# Side-chain changes in an antibody Fv designed against bacterial lactoylglutathione lyase

Target, bacterial lactoylglutathione lyase: MRILHTMLRVGNLDKSIVFYTQVLGMRLLRQKEYPQGRFTNAFLGYGPETKESALELTYNWGKNDYEIGTGFGHIAINVKDVYQATAAAKAMGVKITREAGPMNAGDTIVAFLKDPDGYEIELLSK

Starting Fv, numbered sequentially along each chain: VH: QVQLVQSGAEVKKPGASVKVSCETSGYTFTDYYISWVRQAPGHGLEWMGWIRFGKGKTNYAQKLQGRVTMTTDTSTSTAYMELRSLRSDDTAVYYCARARRNSRTLHYWGQGTLVTVSS VL: DIQMTQSPSSVSASVGDRVTITCRASQGIMFDLAWFQHKPGKAPKLLIYAFLRLHSGVPSRFSGSGSGTDFTLTISSLQPEDFATYYCQQEYNKPRTFGQGTRLEIK

Here is the predicted structure of the unmutated complex.
């Protein structure tokens, strides 16, 4: 068993695709409209879906805002250099919610940023 | 294919009102926004506001607040922009425009409507 | 309101030249920028959206770049049909303001 994808609901699909491709280096794998259900989804990732998990972005037509609530934490992205990735994102105008640096409980370097809908993304190196 | 067809040119006197129509076709959905943009002679493009088609929710540029009313008629797939208390500096070409589904960027534009305000 | 300032106000260039037009926002707008081409008597035409994505049917000689507050439209080799006025528009906040325009004229 493996996780095939994680889905996020987004208010502006084109903007979110740009964020995940330009900031986080993903590729747009596929995109399809479903008129009967009145939604569009897009799948992004770093490799083929047969081997690697994807991020699904779902746009419900006409729905521009979502309440994230208190139960969602973040999605973590492996990066080669957290300082470098965070600096690059900041230069692009991405909101950084925690600057790159060690966690208080250890020496792991982490940073946090927000996507266009306010979903938190954790950057770390493994 | 999406098309936006606007009403014809109008000549108005100061103090009058004008109502420009924008008929949409080639779209199977009613839940979208129509934006209005104008260009005065010798000037750049100016965003006037938008209306959510069918739902009536509007947002107007503050400089036009109180003088502009945007409406829609879903039975005819038509959006309207009315500008009241016209002044000579309201002389402009008025455009309606809309985004494609998954975007807020203005992909489709009407042909423009010249409104001339002169005494 | 977010002010969009374009530079230069006008440029004279020859067919085949490379032209760069800049747009600066008065505050951060992330990726929420579009570029339009406008010719007299015609409706504005979308060229670039999300600051770098080329609209369908637009020639590949057009490209966009930038981030945050500073954005650039580049035409790599001017063609006769490219002489027009170019506008940026921010889509980050209402009102969705345009830059003042850059007129591109034949030399």
């Amino acid at each position: 068993m493996r996780i095939l994808h994680t889905m996020l609901r987004v208010g502006n699909l084109d903007k979110s695709i740009v964020f995940y491709t330009q900031v986080l280096g993903m590729r747009l794998l596929r995109q399809k409209e479903y008129p009967q259900g009145r939604f569009t989804n897009a799948f992004l990732g770093y490799g083929p879906e047969t081997k690697e998990s994807a991020l699904e972005l779902t746009y419900n037509w006409g729905k521009n805002d979502y309440e994230i609530g208190t139960g969602f934490g973040h999605i973590a992205i492996n990066v080669k250099d957290v300082y470098q990735a965070t600096a690059a994102a900041k230069a692009m105008g991405v909101k950084i919610t925690r600057e790159a640096g060690p966690m208080n409980a250890g020496d792991t370097i982490v940073a946090f940023l927000k996507d266009p809908d306010g979903y938190e993304i954790e950057l770390l190196s493994k | 294919q999406v098309q936006l067809v606007q009403s014809g040119a109008e000549v108005k006197k100061p103090g009058a009102s004008v109502k420009v129509s924008c008929e949409t076709s080639g779209y199977t959905f009613t839940d979208y926004y129509i934006s209005w943009v104008r260009q005065a002679p010798g000037h750049g493009l100016e965003w006037m506001g938008w209306i959510r088609f069918g739902k009536g929710k509007t947002n107007y540029a503050q400089k036009l607040q109180g003088r502009v009313t945007m409406t829609t008629d879903t039975s005819t797939s038509t959006a309207y922009m009315e500008l009241r208390s016209l002044r000579s500096d309201d002389t402009a070409v008025y455009y309606c425009a809309r985004a494609r589904r998954n975007s807020r960027t203005l992909h489709y534009w009407g042909q423009g409507t010249l409104v001339t305000v002169s005494s | 309101d977010i002010q969009m300032t374009q530079s230069p106000s006008s440029v004279s260039a020859s067919v085949g030249d490379r032209v760069t037009i800049t747009c600066r926002a008065s505050q951060g707008i992330m990726f929420d920028l579009a570029w339009f081409q406008h010719k007299p008597g015609k409706a504005p035409k979308l060229l670039i959206y999300a600051f770098l994505r080329l609209h369908s049917g637009v020639p590949s000689r057009f490209s966009g770049s930038g981030s945050g507050t500073d954005f650039t439209l580049t035409i790599s080799s001017l063609q006769p049909e490219d002489f027009a006025t170019y506008y940026c528009q921010q889509e980050y906040n209402k009102p969705r303001t345009f830059g003042q325009g850059t007129r591109l004229e034949i030399k």

All structures and binding outcomes here are predictions, and none comes from measurement.

## Trial 1

Changing heavy-chain Asn102 to Glu and light-chain Asp32 to His ranks far worse than the starting design, which remains the template. The variant cannot be placed reliably. In the template, Asn102 hydrogen-bonds to target Glu33 and Thr40, and Asp32 forms a salt bridge with target Lys15. Putting one carboxylate beside another and removing a charge pair could each contribute.

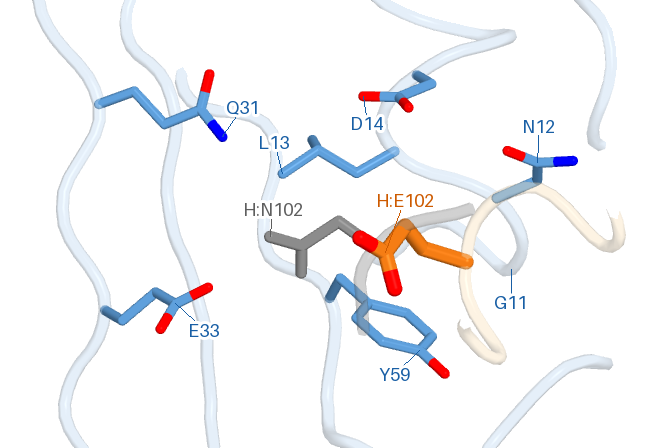
Heavy-chain Asn102 to Glu, overlaid on the template pose near target Leu13, Glu33 and Tyr59, with the old side chain gray, the new one orange and target residues blue. Here and below, any dashes link polar atoms that lie close in one sampled model; only those that persist from model to model count as bonds in the text.

## Trial 2

With heavy-chain Arg52 and Arg104 both changed to Asn, predicted binding is stronger. Position 52 gives up a hydrogen bond to the target Gly62 backbone, while position 104 stays peripheral. Heavy-chain Asp31 gains contacts with target Trp61 and Gly62, and heavy-chain Tyr33 with target Asn64, although some light-chain packing is lost. Shorter side chains may let the heavy chain settle closer. Both changes are kept.

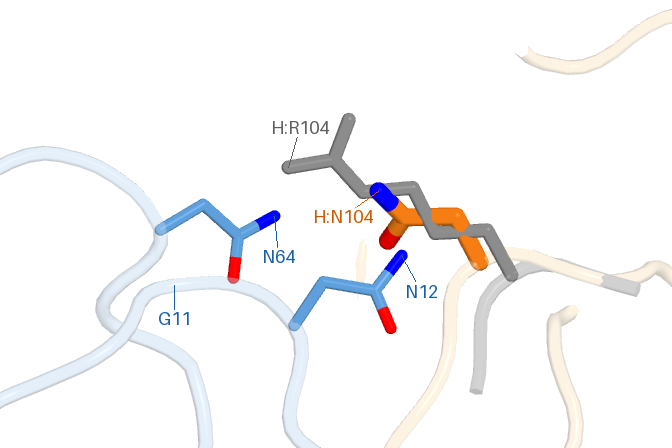
Heavy-chain Arg104 to Asn beside target Gly11, Asn12 and Asn64.

## Trial 3

Heavy-chain Arg101 to His, paired with light-chain Asn93 to Asp, is computed to be favorable. In CDR-H3, His101 replaces a salt bridge to target Glu33 with a hydrogen bond and still rests against target Trp61. A compact polar ring may suit this site, but Asp93 could also contribute despite lacking a persistent target contact. Both enter the template.

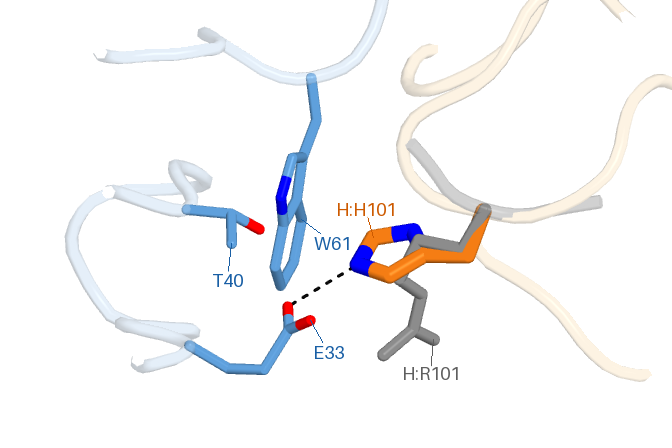
Heavy-chain Arg101 to His with target Glu33, Thr40 and Trp61.

## Trial 4

The variant with light-chain Met30 to Glu and Leu52 to Ile ranks worse and is dropped. Glu30 keeps contact with target Gly93 and Val94 but loses Phe19, whose nonpolar ring probably suits methionine better than a carboxylate. Ile52 only grazes target Gln22. Heavy-chain Asn102 also loses its hydrogen bond to target Glu33.

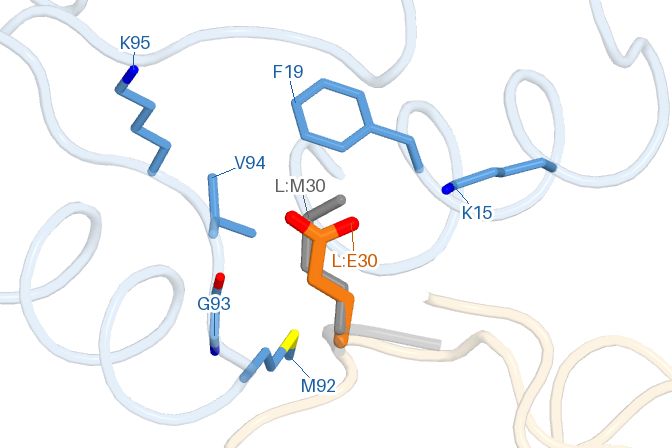
Light-chain Met30 to Glu near target Phe19, Gly93 and Val94.

## Trial 5

After heavy-chain Asp31 to Trp and light-chain Tyr92 to Phe, predicted binding is much weaker. Trp31 lies against target Arg38 and Trp61 but forfeits the salt bridge to Arg38 and the backbone hydrogen bond with target Gly62. Position 92 makes only marginal contact in either form, so the lost polar pairing is the likelier cause. Neither change is kept.

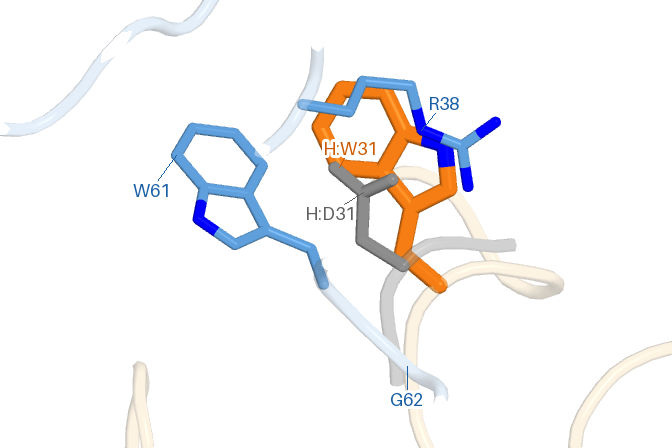
Heavy-chain Asp31 to Trp with target Arg38, Trp61 and Gly62.

## Trial 6

Heavy-chain Tyr33 to Phe, His101 to Asn and Asn102 to Arg, together with light-chain Arg53 to His, rank far worse. No dependable binding geometry emerges. The template's Asn102 fits against target Leu13, Thr40 and Tyr59, where arginine may be too long, although the four effects cannot be separated. The template stands.

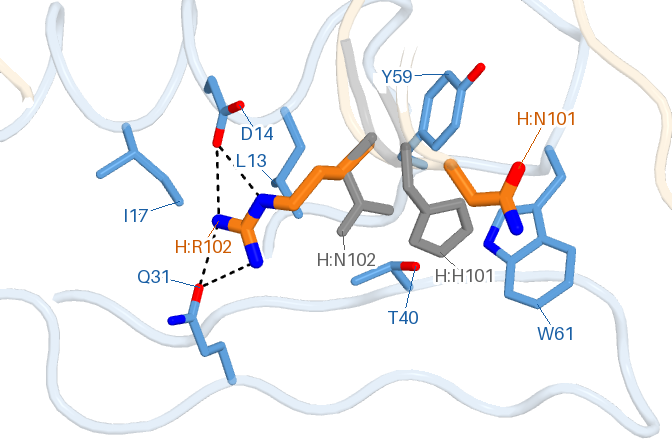
Heavy-chain Asn102 to Arg and His101 to Asn near target Leu13, Thr40, Tyr59 and Trp61.

## Trial 7

A design carrying heavy-chain His101 to Arg and Asn102 to His is expected to be a weaker binder and is set aside. Arg101 recovers its salt bridge with target Glu33, while His102 contacts that glutamate without asparagine's hydrogen bond. Heavy-chain Asp31 also loses its backbone bond with target Gly62. As in trial 3, histidine appears preferable at 101, though neither trial isolates it.

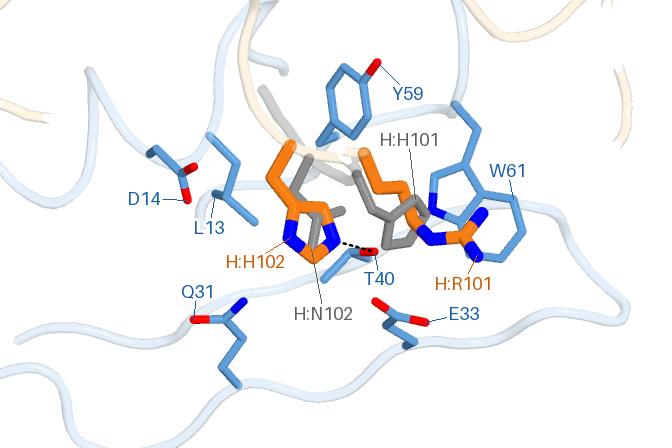
Heavy-chain Asn102 to His and His101 to Arg beside target Glu33, Thr40, Tyr59 and Trp61.

## Trial 8

Changing heavy-chain Leu106 to Ala and light-chain Leu52 to Ile ranks better, and both are carried forward. Neither position contacts the target consistently before or after, so any effect seems indirect. New hydrogen bonds link heavy-chain Tyr33 to the backbone of target Gly11 and Lys63, and heavy-chain Asn52 to target Asn64.

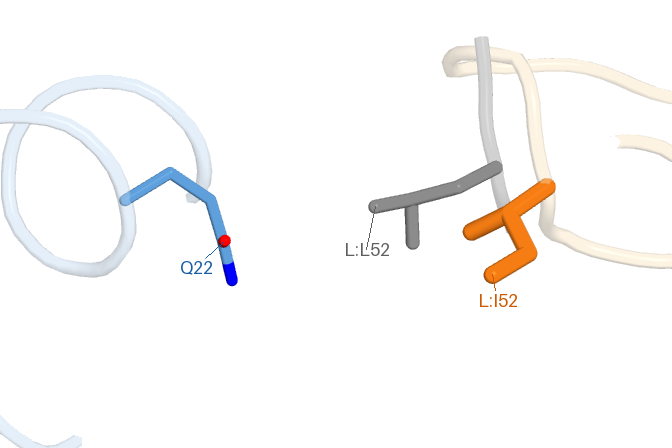
Light-chain Leu52 to Ile with target Gln22.

## Trial 9

Heavy-chain Asn102 to His and Ser103 to His, with light-chain Asp32 to Tyr and Tyr92 to Leu, are computed to be highly unfavorable. The resulting complex is too uncertain to interpret. In the template, Ser103 sits against target Asp14, Asp32 pairs with target Lys15, and Tyr92 hydrogen-bonds to the target Gly93 backbone. Crowding and lost polar contacts are both plausible, and all four changes are discarded.

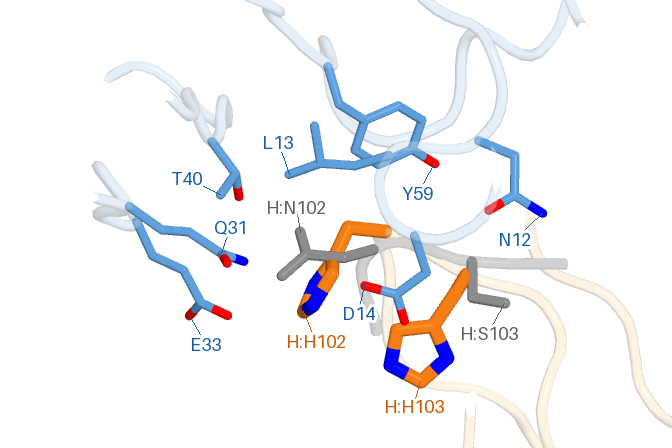
Heavy-chain Asn102 to His and Ser103 to His near target Asn12, Asp14 and Glu33.

## Trial 10

Heavy-chain Tyr33 to Gly and Ala99 to Asp accompany light-chain Phe51 to Ser and His55 to Gln. Predicted binding is stronger, and all four join the template. Gly33 loses tyrosine's contacts with target Gly11 and Gly62 through Asn64, and the other three positions have no lasting target contact.

Elsewhere, heavy-chain Trp50 meets target Asn64, heavy-chain Ser103 hydrogen-bonds to target Asp14, and light-chain Ile29 gains a backbone bond with target Met92. A few other contacts disappear, so the gains only partly explain the result.

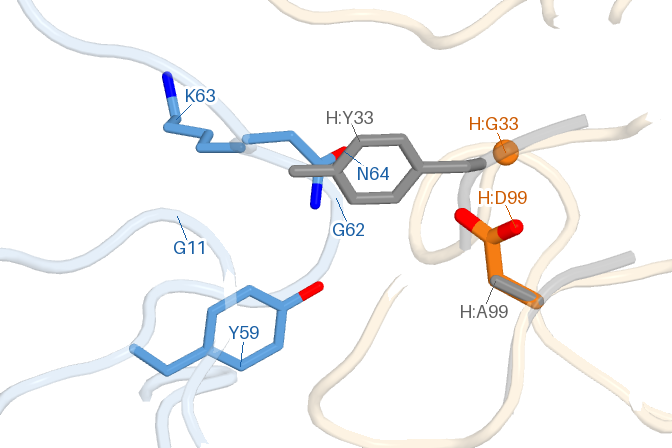
Heavy-chain Tyr33 to Gly and Ala99 to Asp with target Gly11, Gly62, Lys63 and Asn64.

## Trial 11

Heavy-chain Tyr32 to Gly plus Arg100 to His ranks far worse and is not retained. His100 loses arginine's salt bridge with target Asp14, and a new bridge to that residue from light-chain Arg53 apparently does not compensate. Position 32 only brushes target Gly62, but glycine may loosen CDR-H1, where heavy-chain Thr28 and Asp31 both lose hydrogen bonds to the target.

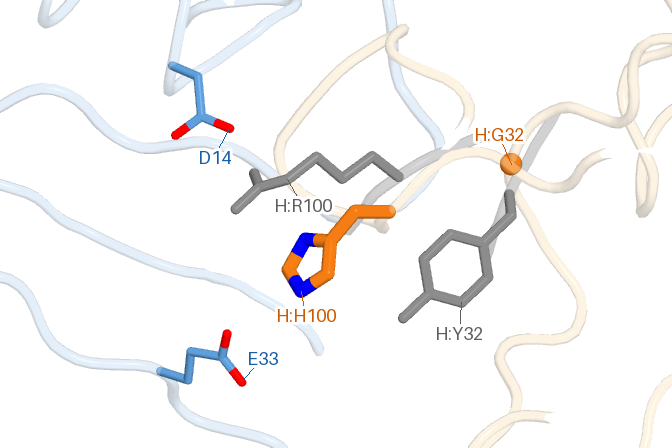
Heavy-chain Arg100 to His and Tyr32 to Gly with target Asp14 and Glu33.

## Trial 12

With heavy-chain Trp50 to Ser, Phe53 to Gln and Ser103 to Tyr, plus light-chain Asp32 to Gln, the Fv is expected to be a much weaker binder. Its placement is unresolved. The changes remove the ring that meets target Asn64 and the charge that pairs with target Lys15, and add bulk beside target Asp14. Any of these could matter, and the template is unchanged.

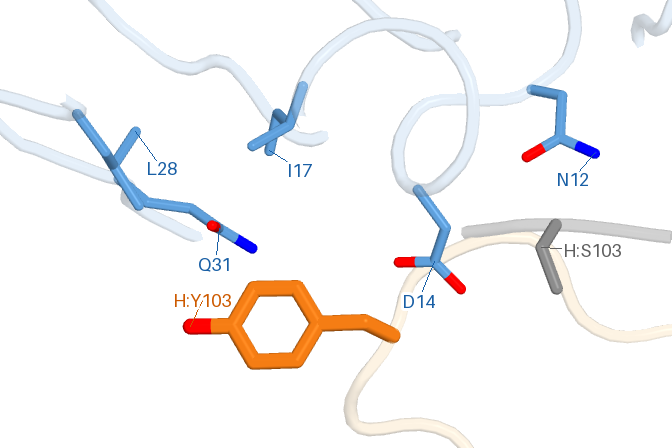
Heavy-chain Ser103 to Tyr, overlaid on the template pose near target Asn12, Asp14 and Ile17.

## Trial 13

Combining heavy-chain Asn102 to His with light-chain Arg53 to Trp leaves predicted binding about the same, so the template stays. His102 preserves the backbone bonds with target Leu13 and Asp14 and the hydrogen bond to target Thr40, but not the one to target Glu33. Trp53 adds packing against target Val18. Histidine therefore seems tolerable at 102, although tryptophan may be offsetting a cost.

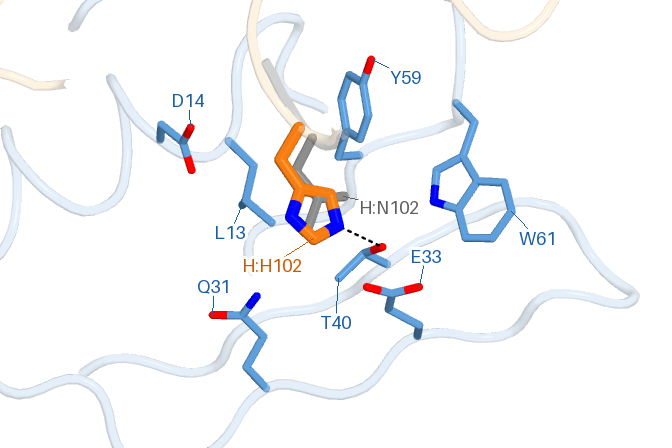
Heavy-chain Asn102 to His among target Leu13, Asp14, Glu33, Thr40 and Tyr59.

## Trial 14

Heavy-chain Tyr32 to Val, Arg100 to Lys and Ser103 to Arg, with light-chain Ile52 to Val, rank far worse and are dropped. The prediction yields no trustworthy arrangement. The template's Arg100 and Ser103 both engage target Asp14. Both replacements are basic, which suggests that positive charge near this aspartate is not enough, though the two valines may share responsibility.

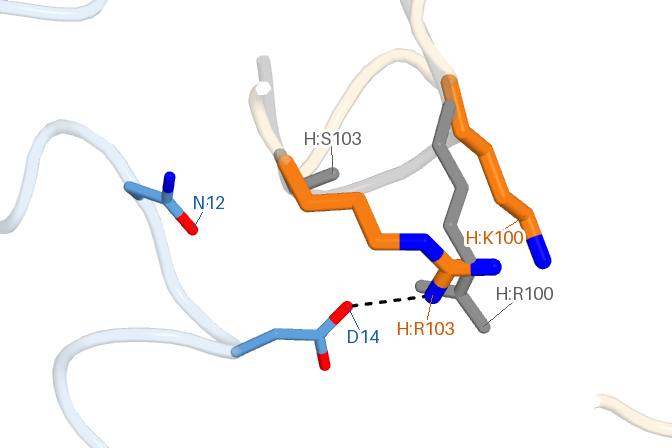
Heavy-chain Ser103 to Arg and Arg100 to Lys beside target Asn12 and Asp14.

## Trial 15

The combination of heavy-chain Tyr32 to His and Trp50 to Gln with light-chain Gly28 to His and Met30 to Trp is computed to be strongly unfavorable. His28 gains a hydrogen bond to the target Met92 backbone, while Trp30 reaches target Val23 but loses its own backbone bond with Met92. Heavy-chain positions 50 and 52 lose their respective packing and hydrogen bond with target Asn64, and hydrogen bonds to target Arg38 and Glu33 also disappear. These losses may outweigh the added packing, and no change is kept.

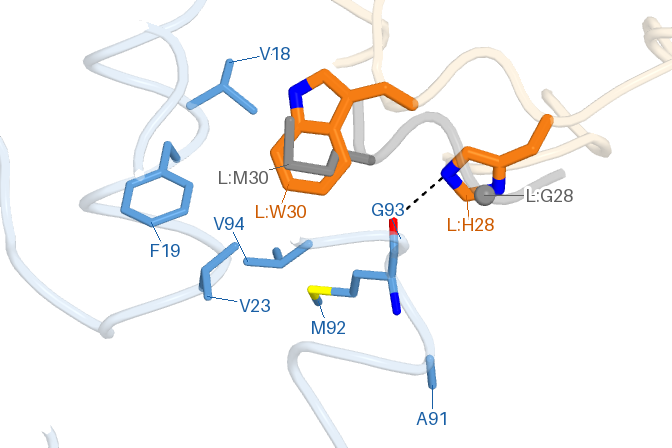
Light-chain Met30 to Trp and Gly28 to His near target Phe19, Val23, Met92 and Gly93.

## Trial 16

Following heavy-chain Asp31 to Leu, Gly56 to Ala and Ser103 to Asn, plus light-chain Ala50 to Tyr, predicted binding is far weaker. Leu31 keeps contact with target Trp61 but loses Arg38 and Gly62. Positions 56 and 103 lose hydrogen bonds to target Asp65 and Asp14, respectively. Tyr50 adds contacts with target Asn12, Asp14 and Lys15, apparently too little to compensate. The template is retained.

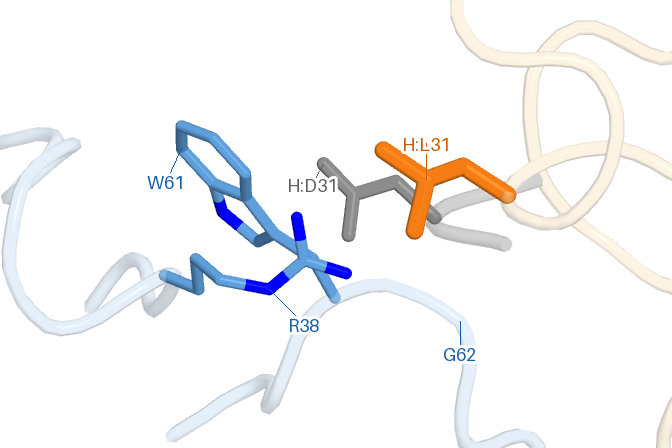
Heavy-chain Asp31 to Leu with target Arg38, Trp61 and Gly62.

## Final design and what the predictions favor

The best design is the template from trial 10, which ranks far better than the start. It carries heavy-chain Gly33, Asn52, Asp99, His101, Asn104 and Ala106, and light-chain Ser51, Ile52, Gln55 and Asp93.

Final Fv: VH: QVQLVQSGAEVKKPGASVKVSCETSGYTFTDYGISWVRQAPGHGLEWMGWINFGKGKTNYAQKLQGRVTMTTDTSTSTAYMELRSLRSDDTAVYYCARDRHNSNTAHYWGQGTLVTVSS VL: DIQMTQSPSSVSASVGDRVTITCRASQGIMFDLAWFQHKPGKAPKLLIYASIRLQSGVPSRFSGSGSGTDFTLTISSLQPEDFATYYCQQEYDKPRTFGQGTRLEIK

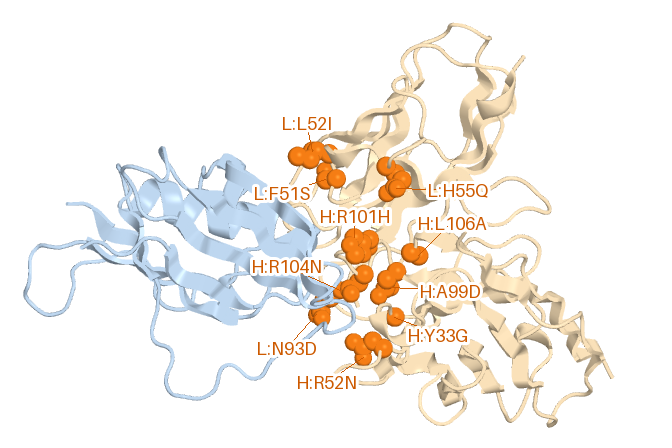
The final complex, with the target pale blue, the binder pale orange and side chains that differ from the start as orange spheres.

The predictions favor a closely fitted, polar CDR-H3. Heavy-chain Arg100 and the small Ser103 engage target Asp14, and heavy-chain His101 meets target Glu33 and Trp61. Heavy-chain position 102 suits a compact, neutral hydrogen-bonding residue, asparagine or possibly histidine, against target Leu13, Thr40 and Tyr59.

Around this loop, they favor acidic side chains at heavy-chain 31 and light-chain 32, opposite target Arg38 and Lys15. Nonpolar light-chain Met30 and Phe31 cover target Val18, Phe19, Met92 and Val94, while heavy-chain Trp50 and Asn52 supply a ring and a hydrogen bond for target Asn64.

The predictions disfavor designs that remove the salt bridges to target Asp14, Lys15 or Arg38, enlarge heavy-chain Ser103, replace heavy-chain Tyr32 or Trp50, or put a charge at heavy-chain 102 or light-chain 30. Because every trial combines changes, each of these preferences remains an inference.